Shaping a minibinder for a winged helix protein

A phenylalanine on one of the target's helices marks this binding site: the binder reaches it from both its opening loop and its second helix. The target is a winged helix DNA-binding domain-containing protein from Bacillota, and its partner is an 80-residue minibinder. Every structure and outcome here is computed from a predicted interface, not measured.

Target sequence: MKGYQIQEAFCSKLRLQIISNLISKKLFFTELKNLTNASDGNLSVQLKKLEGWEYIKSEKKLINGKGVTQYQITETGIKQFEEYVVFLESVIADKDNDIQ

Starting binder: SYMSDAEIRRTVRRLRTLLRRSRKLPWPKDSKLARQIRRNFRIIIKTLRRLVGLAGEEEEEEEEEEEEEEEDDDDDDDDQ

In silico complex, binder last:
């Protein structure tokens, strides 16, 4: 439906890192920050974009009396990630055929 | 709702093979597409290997100590 937004999700280094880290398990905001080395502000902005596209969802939890946010990839997010891998394969295959 | 360990391992192998092939292709000089593809491959491969605990199967030979800084831009797309 929105091909531009799908490509946009994977054009950002930070969004690619977020999606890839979430592909197999839930992660807290602080875990994502450590894994990506992003600033709090930039990470928050990109997570909100991904959530608005419904590639991820969030849940607030209370741990040791502190509110923390945990993120989880959605079924849509996994499908789009897999399609992106297929896209990368097709780009390489097309370039390889140009040589032959 | 998640990729299995087996699917992740297969994806890592597929992408590593593609990354090696991509390095042998005659991209135009200073191809921005080639750089973006290599960057994206490396990000995905590194992340997925960590998720499944692939230690010792194949170590990254090159230690690409973040050549990027906090700028995270494309300043080198025309510099070559």
């Amino acid at each position: 439906m929105k091909g531009y937004q799908i490509q946009e999700a994977f054009c950002s280094k930070l969004r690619l890192q977020i999606i890839s880290n979430l592909i197999s398990k839930k992660l807290f905001f602080t875990e994502l920050k450590n894994l990506t080395n992003a600033s709090d502000g930039n990470l928050s902005v990109q997570l909100k974009k991904l959530e608005g596209w419904e590639y991820i969802k969030s849940e607030k939890k209370l741990i040791n009396g502190k509110g923390v946010t945990q993120y989880q990839i959605t079924e849509t997010g996994i499908k789009q990630f897999e399609e992106y891998v297929v896209f990368l394969e097709s780009v390489i295959a097309d370039k390889d055929n140009d040589i032959q | 709702s998640y990729m299995s360990d087996a699917e992740i391992r297969r994806t890592v192998r597929r992408l590593r093979t593609l990354l090696r092939r991509s390095r042998k292709l005659p991209w135009p000089k200073d191809s921005k597409l080639a750089r973006q593809i290599r960057r994206n491959f490396r990000i995905i491969i590194k992340t997925l290997r960590r998720l499944v605990g692939l230690a010792g199967e194949e170590e990254e030979e090159e230690e690409e100590e973040e050549e990027e800084e906090e700028e995270d831009d494309d300043d080198d797309d025309d510099d070559q």

Each design swaps binder residues in the incumbent, the best sequence so far.

1. Ser1→Ile/Tyr2→Glu alters the opening loop, where Ser1 grazes the target and Tyr2 lies against its Ser24, Lys25 and Ile73, hydrogen-bonding to Gln72. Which way, if any, would predicted binding move? Result: Downward, so the start remains the incumbent. Ile1 meets target Glu75 and Ile78, but Glu2 keeps only Ser24. Losing the ring may contribute, though neither swap is isolated.

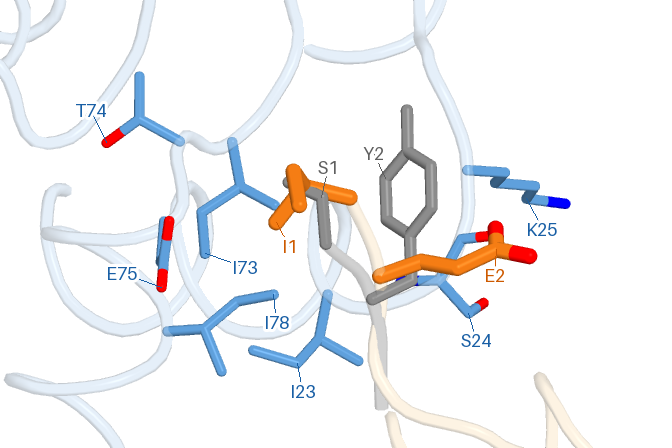
Ser1→Ile/Tyr2→Glu, with old side chains gray, new ones orange, and target residues including Ser24, Glu75 and Ile78 blue. These views use one predicted model apiece and draw its polar contacts as dashes; the text follows the consensus of the predictions, so the two can differ.

2. Glu7→Arg/Thr47→Ile replaces a first-helix glutamate with no steady partner and a second-helix threonine touching target Ser20 and Asn21. Does modelled binding get worse or better? Result: Better, and both swaps carry forward. Arg7 forms a salt bridge with target Glu82, while Ile47 extends to Gln17. Charge pairing or fuller packing could be responsible.

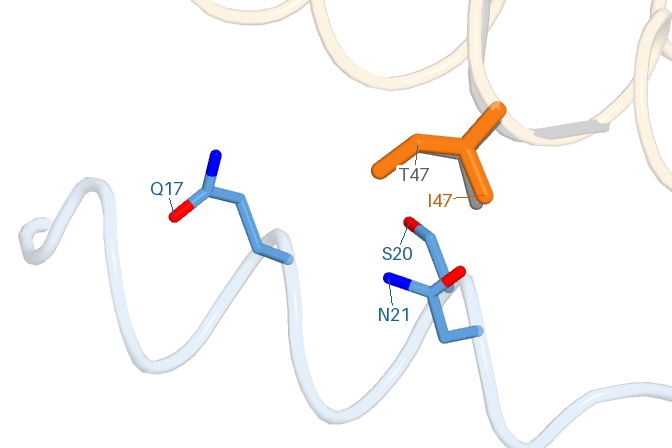
Thr47→Ile beside target Gln17, Ser20 and Asn21.

3. Asp75→Phe changes a third-helix residue that skims target Cys11 and Ser12. Would it hurt the binder's grip? Result: No, predicted binding holds steady, and the incumbent stays. The ring finds no lasting contact, so it probably buries little against the target.

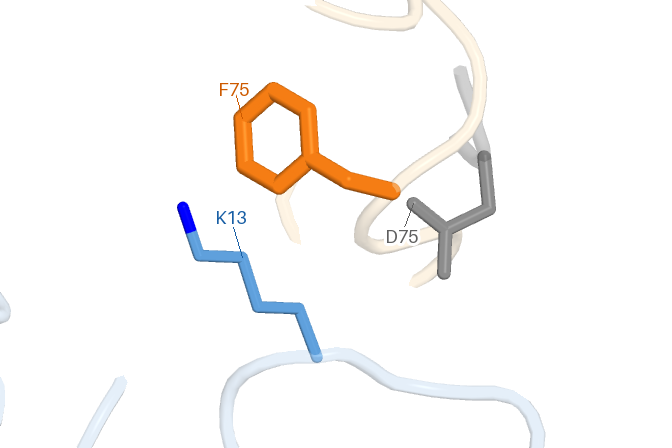
Asp75→Phe near target Lys13, with the old binder overlaid on the new pose.

4. Ile8→His/Phe41→Leu changes the first helix's contact with target Ile23 and the second's with Leu88. Would binding suffer? Result: Yes, it is predicted to suffer, and the pair is dropped. Leu41 still meets target Leu88, but His8 only brushes Ile23 and Ser24. A polar ring may suit that greasy spot poorly, although the swaps are not separated.

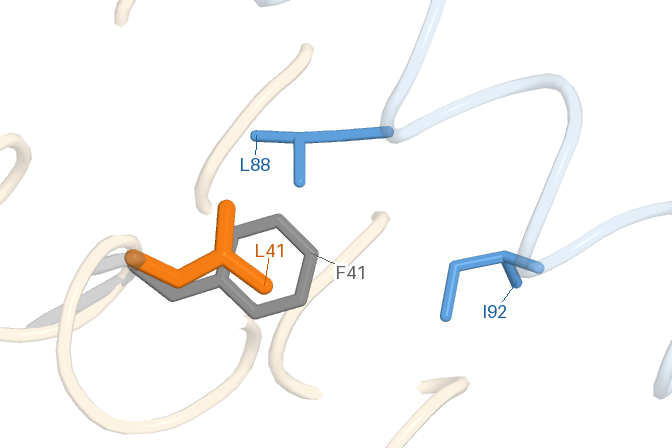
Phe41→Leu beside target Leu88 and Ile92.

5. Asp78→Asn removes a third-helix charge in faint contact with target Gln46. In what direction would computed binding move? Result: It stays put, as does the incumbent. Asn78 hydrogen-bonds to target Ser12, perhaps merely replacing a bond to water.

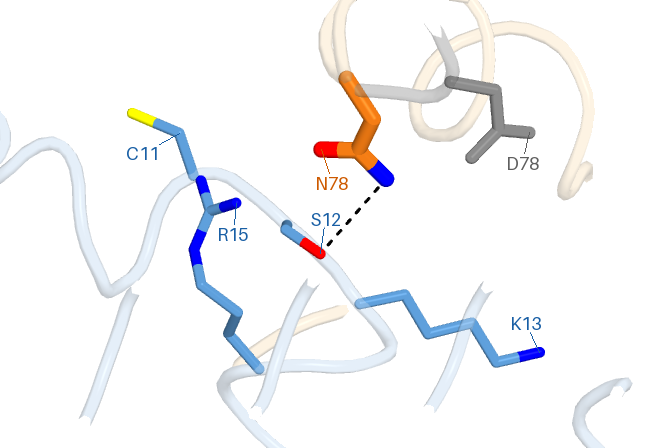
Asp78→Asn near target Cys11, Ser12, Lys13 and Arg15, with the old binder overlaid on the new pose.

6. Arg7→Glu undoes the swap that paired this position with target Glu82. Is predicted binding worse or better? Result: Most likely neither, so Arg7 stays. The salt bridge vanishes without evident cost, pointing to Ile47 as the source of design 2's gain.

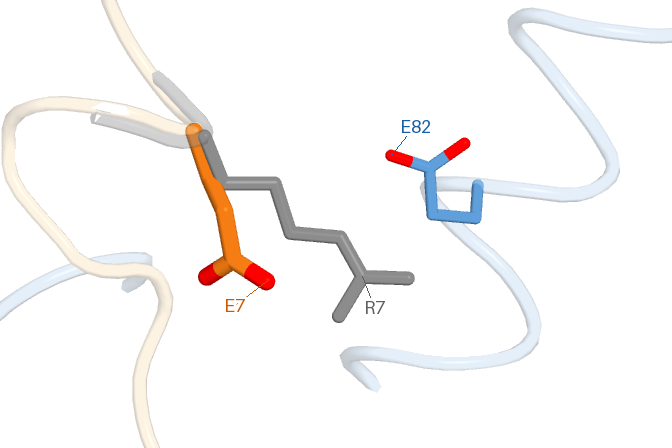
Arg7→Glu near target Glu82.

7. Ile44→Met alters a second-helix residue nestled against target Leu16, Phe81 and Tyr84. Would it loosen the modelled grip? Result: No, it improves it, and Met44 joins the incumbent. The partners are unchanged, but a longer, flexible, unbranched side chain plausibly fits this largely aromatic patch more snugly.

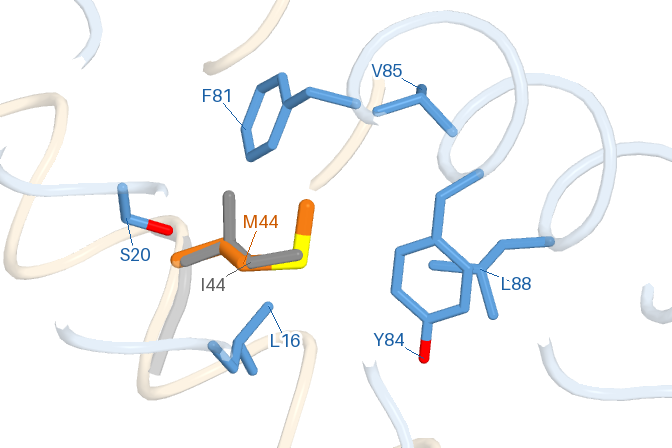
Ile44→Met among target Leu16, Phe81, Tyr84 and their neighbors.

8. Tyr2→Glu/Ile47→Val removes the ring beside target Ser24, Lys25 and Gln72 and shortens the side chain on Gln17, Ser20 and Asn21. Would predicted binding suffer? Result: No, it holds steady, and the incumbent remains. Glu2 retains only target Ser24, and Val47 loses Gln17. The ring therefore looks dispensable here, and nonpolar character at position 47 may matter more than reach.

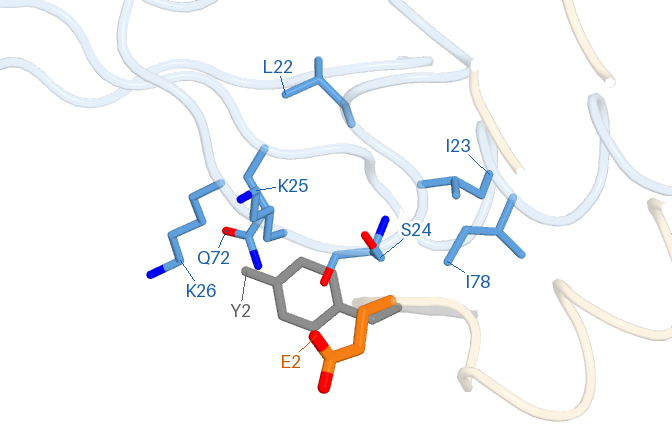
Tyr2→Glu near target Ser24, Lys25 and Gln72.

9. Tyr2→Phe/Asp78→Glu changes the hydrogen-bond partner of target Gln72 and an aspartate now grazing target Lys49. Where would predicted affinity go? Result: Essentially nowhere, and neither swap is kept. Phe2 loses the bond but keeps its neighbors and adds target Lys26, while Glu78 has no stable partner. That hydrogen bond seems optional.

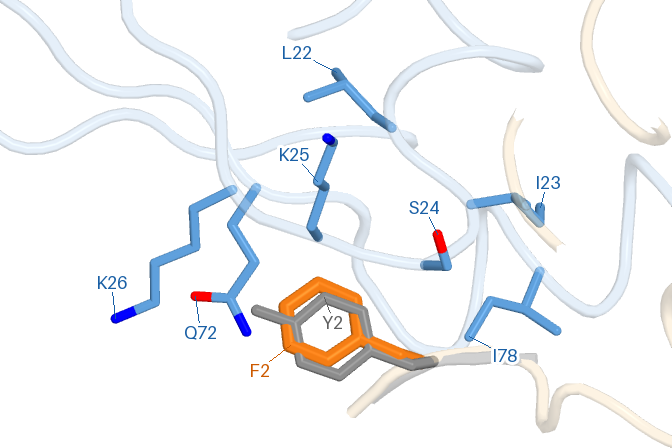
Tyr2→Phe near target Ser24, Lys25, Lys26 and Gln72.

10. Asn40→Ala trims a second-helix residue that touches target Leu16 and hydrogen-bonds to Tyr84 and the Phe10 backbone. Does computed binding worsen or improve? Result: Most likely neither, and Asn40 stays. Ala40 simply rests on target Tyr84. The lost bonds may only have repaid the cost of taking asparagine out of water.

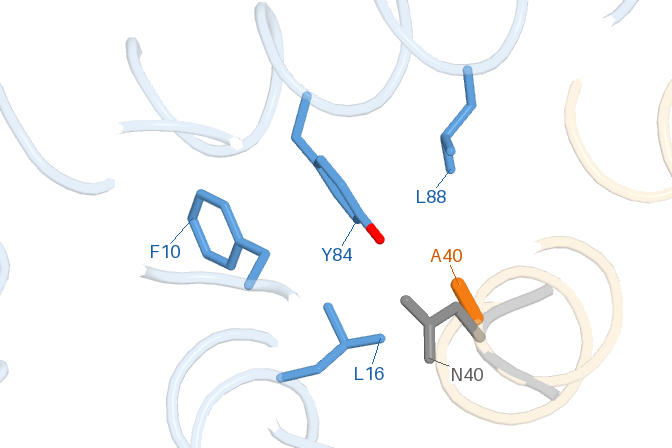
Asn40→Ala among target Phe10, Leu16, Tyr84 and Leu88.

11. Arg7→His/Asp75→Glu changes the salt-bridge partner of target Glu82 and a residue skimming target Ser12. Would the grip weaken? Result: No, it is expected to hold, and the incumbent stands. His7 hydrogen-bonds to target Glu82 and Glu75 meets Cys11, apparently trading among contacts of little value.

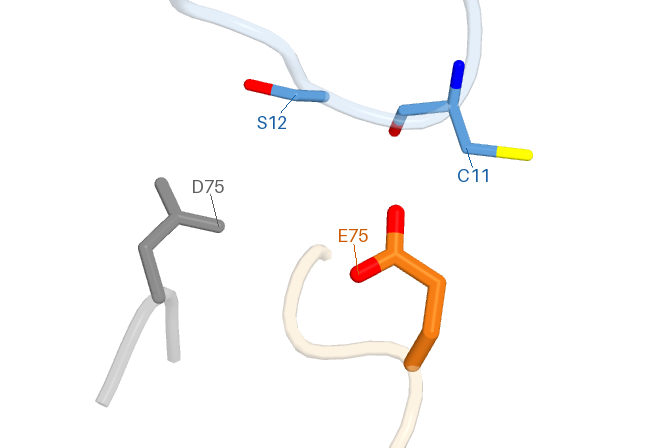
Asp75→Glu near target Cys11 and Ser12, with the old binder overlaid on the new pose.

12. Ser22→Ala/Phe41→Leu replaces a first-helix serine just within reach of target Ile92 and the ring against target Leu88. Would binding suffer? Result: No, predicted binding actually improves, making this the incumbent. Both positions keep their partners, so contacts do not explain the gain. Alanine may stabilize the helix, or leucine may fit better. Leu41 also appeared in design 4, which makes His8 the likelier culprit there, though the background has since changed.

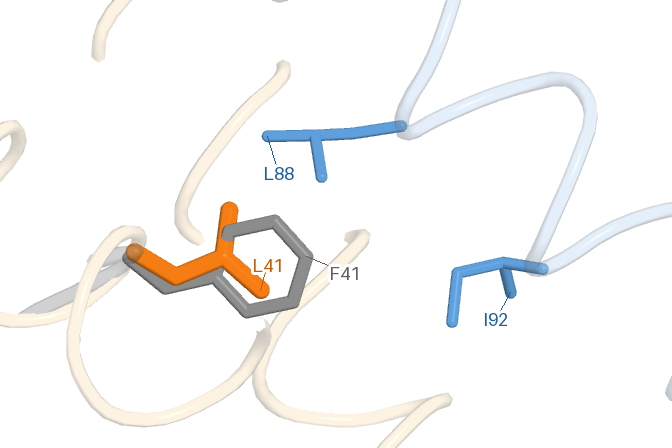
Phe41→Leu next to target Leu88 and Ile92.

13. Leu25→Ile/Asp72→Asn alters two loop residues, the first touching target Ile92, Lys95, Asp96 and Ile99, the second lacking a steady partner. Which way would modelled binding shift? Result: Neither way, so the incumbent continues. Ile25 keeps only target Ile92 and Lys95, and Asn72 remains unengaged. The lost contacts seem to contribute little.

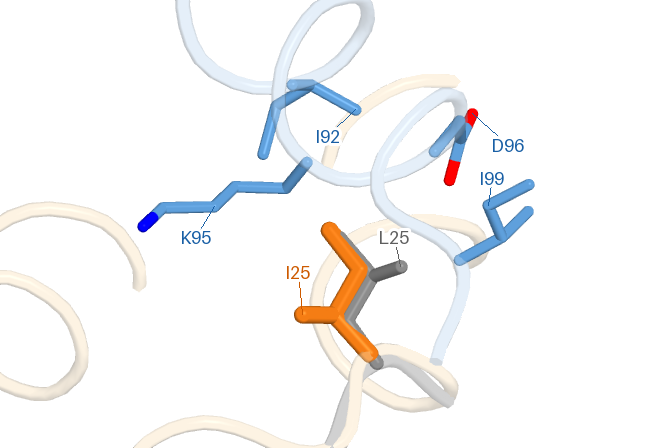
Leu25→Ile beside target Ile92, Lys95, Asp96 and Ile99.

14. Arg7→Glu/Asp72→Glu reverses the charge facing target Glu82 and lengthens an unengaged loop residue. Is binding predicted to get worse or better? Result: Most likely neither, and both swaps are set aside. Neither glutamate holds a target contact, again suggesting that this salt bridge is expendable.

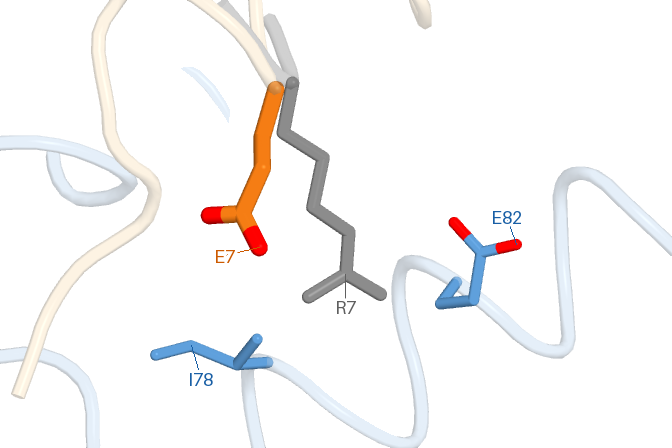
Arg7→Glu near target Ile78 and Glu82.

15. Leu15→Lys/Leu48→Lys replaces a first-helix leucine on target Val85 and a second-helix leucine on target Ser20 and Phe81. Would this hurt the grip? Result: Yes, predicted binding weakens sharply, and the incumbent stays. The binder can no longer be placed reliably, so its new contacts are unknown. Burying charge against a hydrophobic surface is the likely problem, with either lysine or both to blame.

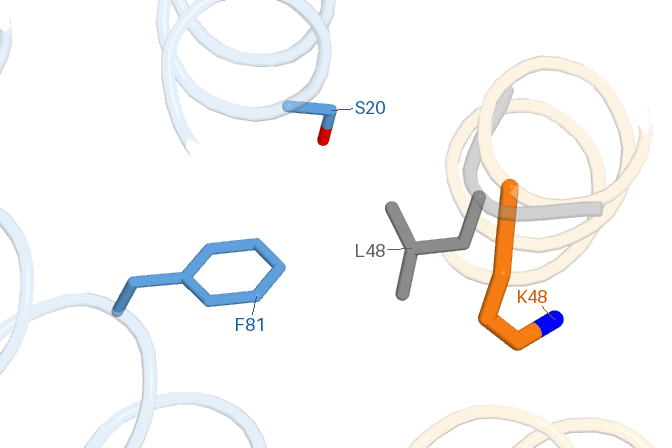
Leu48→Lys near target Ser20 and Phe81.

16. Lys24→Ala/Leu51→Lys changes a first-helix residue without steady contacts and a second-helix leucine brushing target Ser20, Asn21, Ile23 and Ser24. Would computed binding suffer? Result: No, it holds level, leaving the incumbent in place. Ala24 stays unengaged, while Lys51 hydrogen-bonds to the backbone of target Asn21. At this edge of the interface, the charge can probably remain in water.

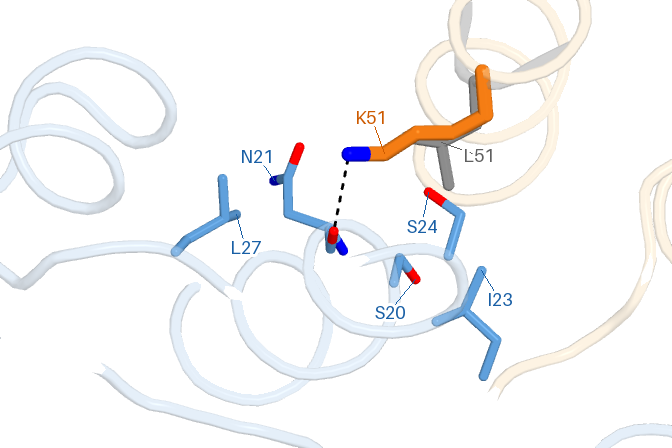
Leu51→Lys near target Ser20, Asn21, Ile23 and Ser24.

The overall best is design 12, carrying Glu7→Arg/Ser22→Ala/Phe41→Leu/Ile44→Met/Thr47→Ile. Its predicted binding is far better than the start's, and its interface is modelled with confidence.

Final binder: SYMSDARIRRTVRRLRTLLRRARKLPWPKDSKLARQIRRNLRIMIKILRRLVGLAGEEEEEEEEEEEEEEEDDDDDDDDQ

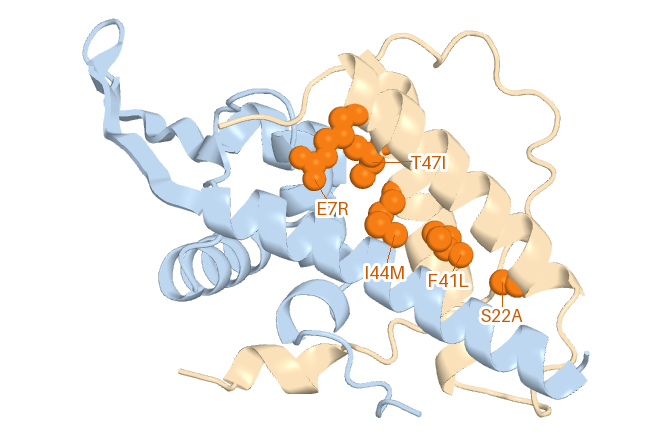
The final complex, with the target pale blue, the binder pale orange and side chains that differ from the start as orange spheres.

The predictions favor a binder that covers the target's hydrophobic helical face with well-fitted nonpolar side chains. The clearest preferences are methionine at binder position 44, against target Leu16, Phe81 and Tyr84, and isoleucine or probably valine at 47, over target Ser20 and Asn21. Binder Ala22 and Leu41 are favored as a pair, near target Ile92 and Leu88. Binder Ile8, Leu15 and Leu48 appear best left hydrophobic, although that evidence comes from double swaps.

The main thing to avoid is charge at 15 and 48, and probably a polar ring at 8. Lysine is tolerated at the rim, at 51. The polar contacts at binder positions 2, 7 and 40 look negotiable, and the swaps tried in the acidic tail bring no predicted gain.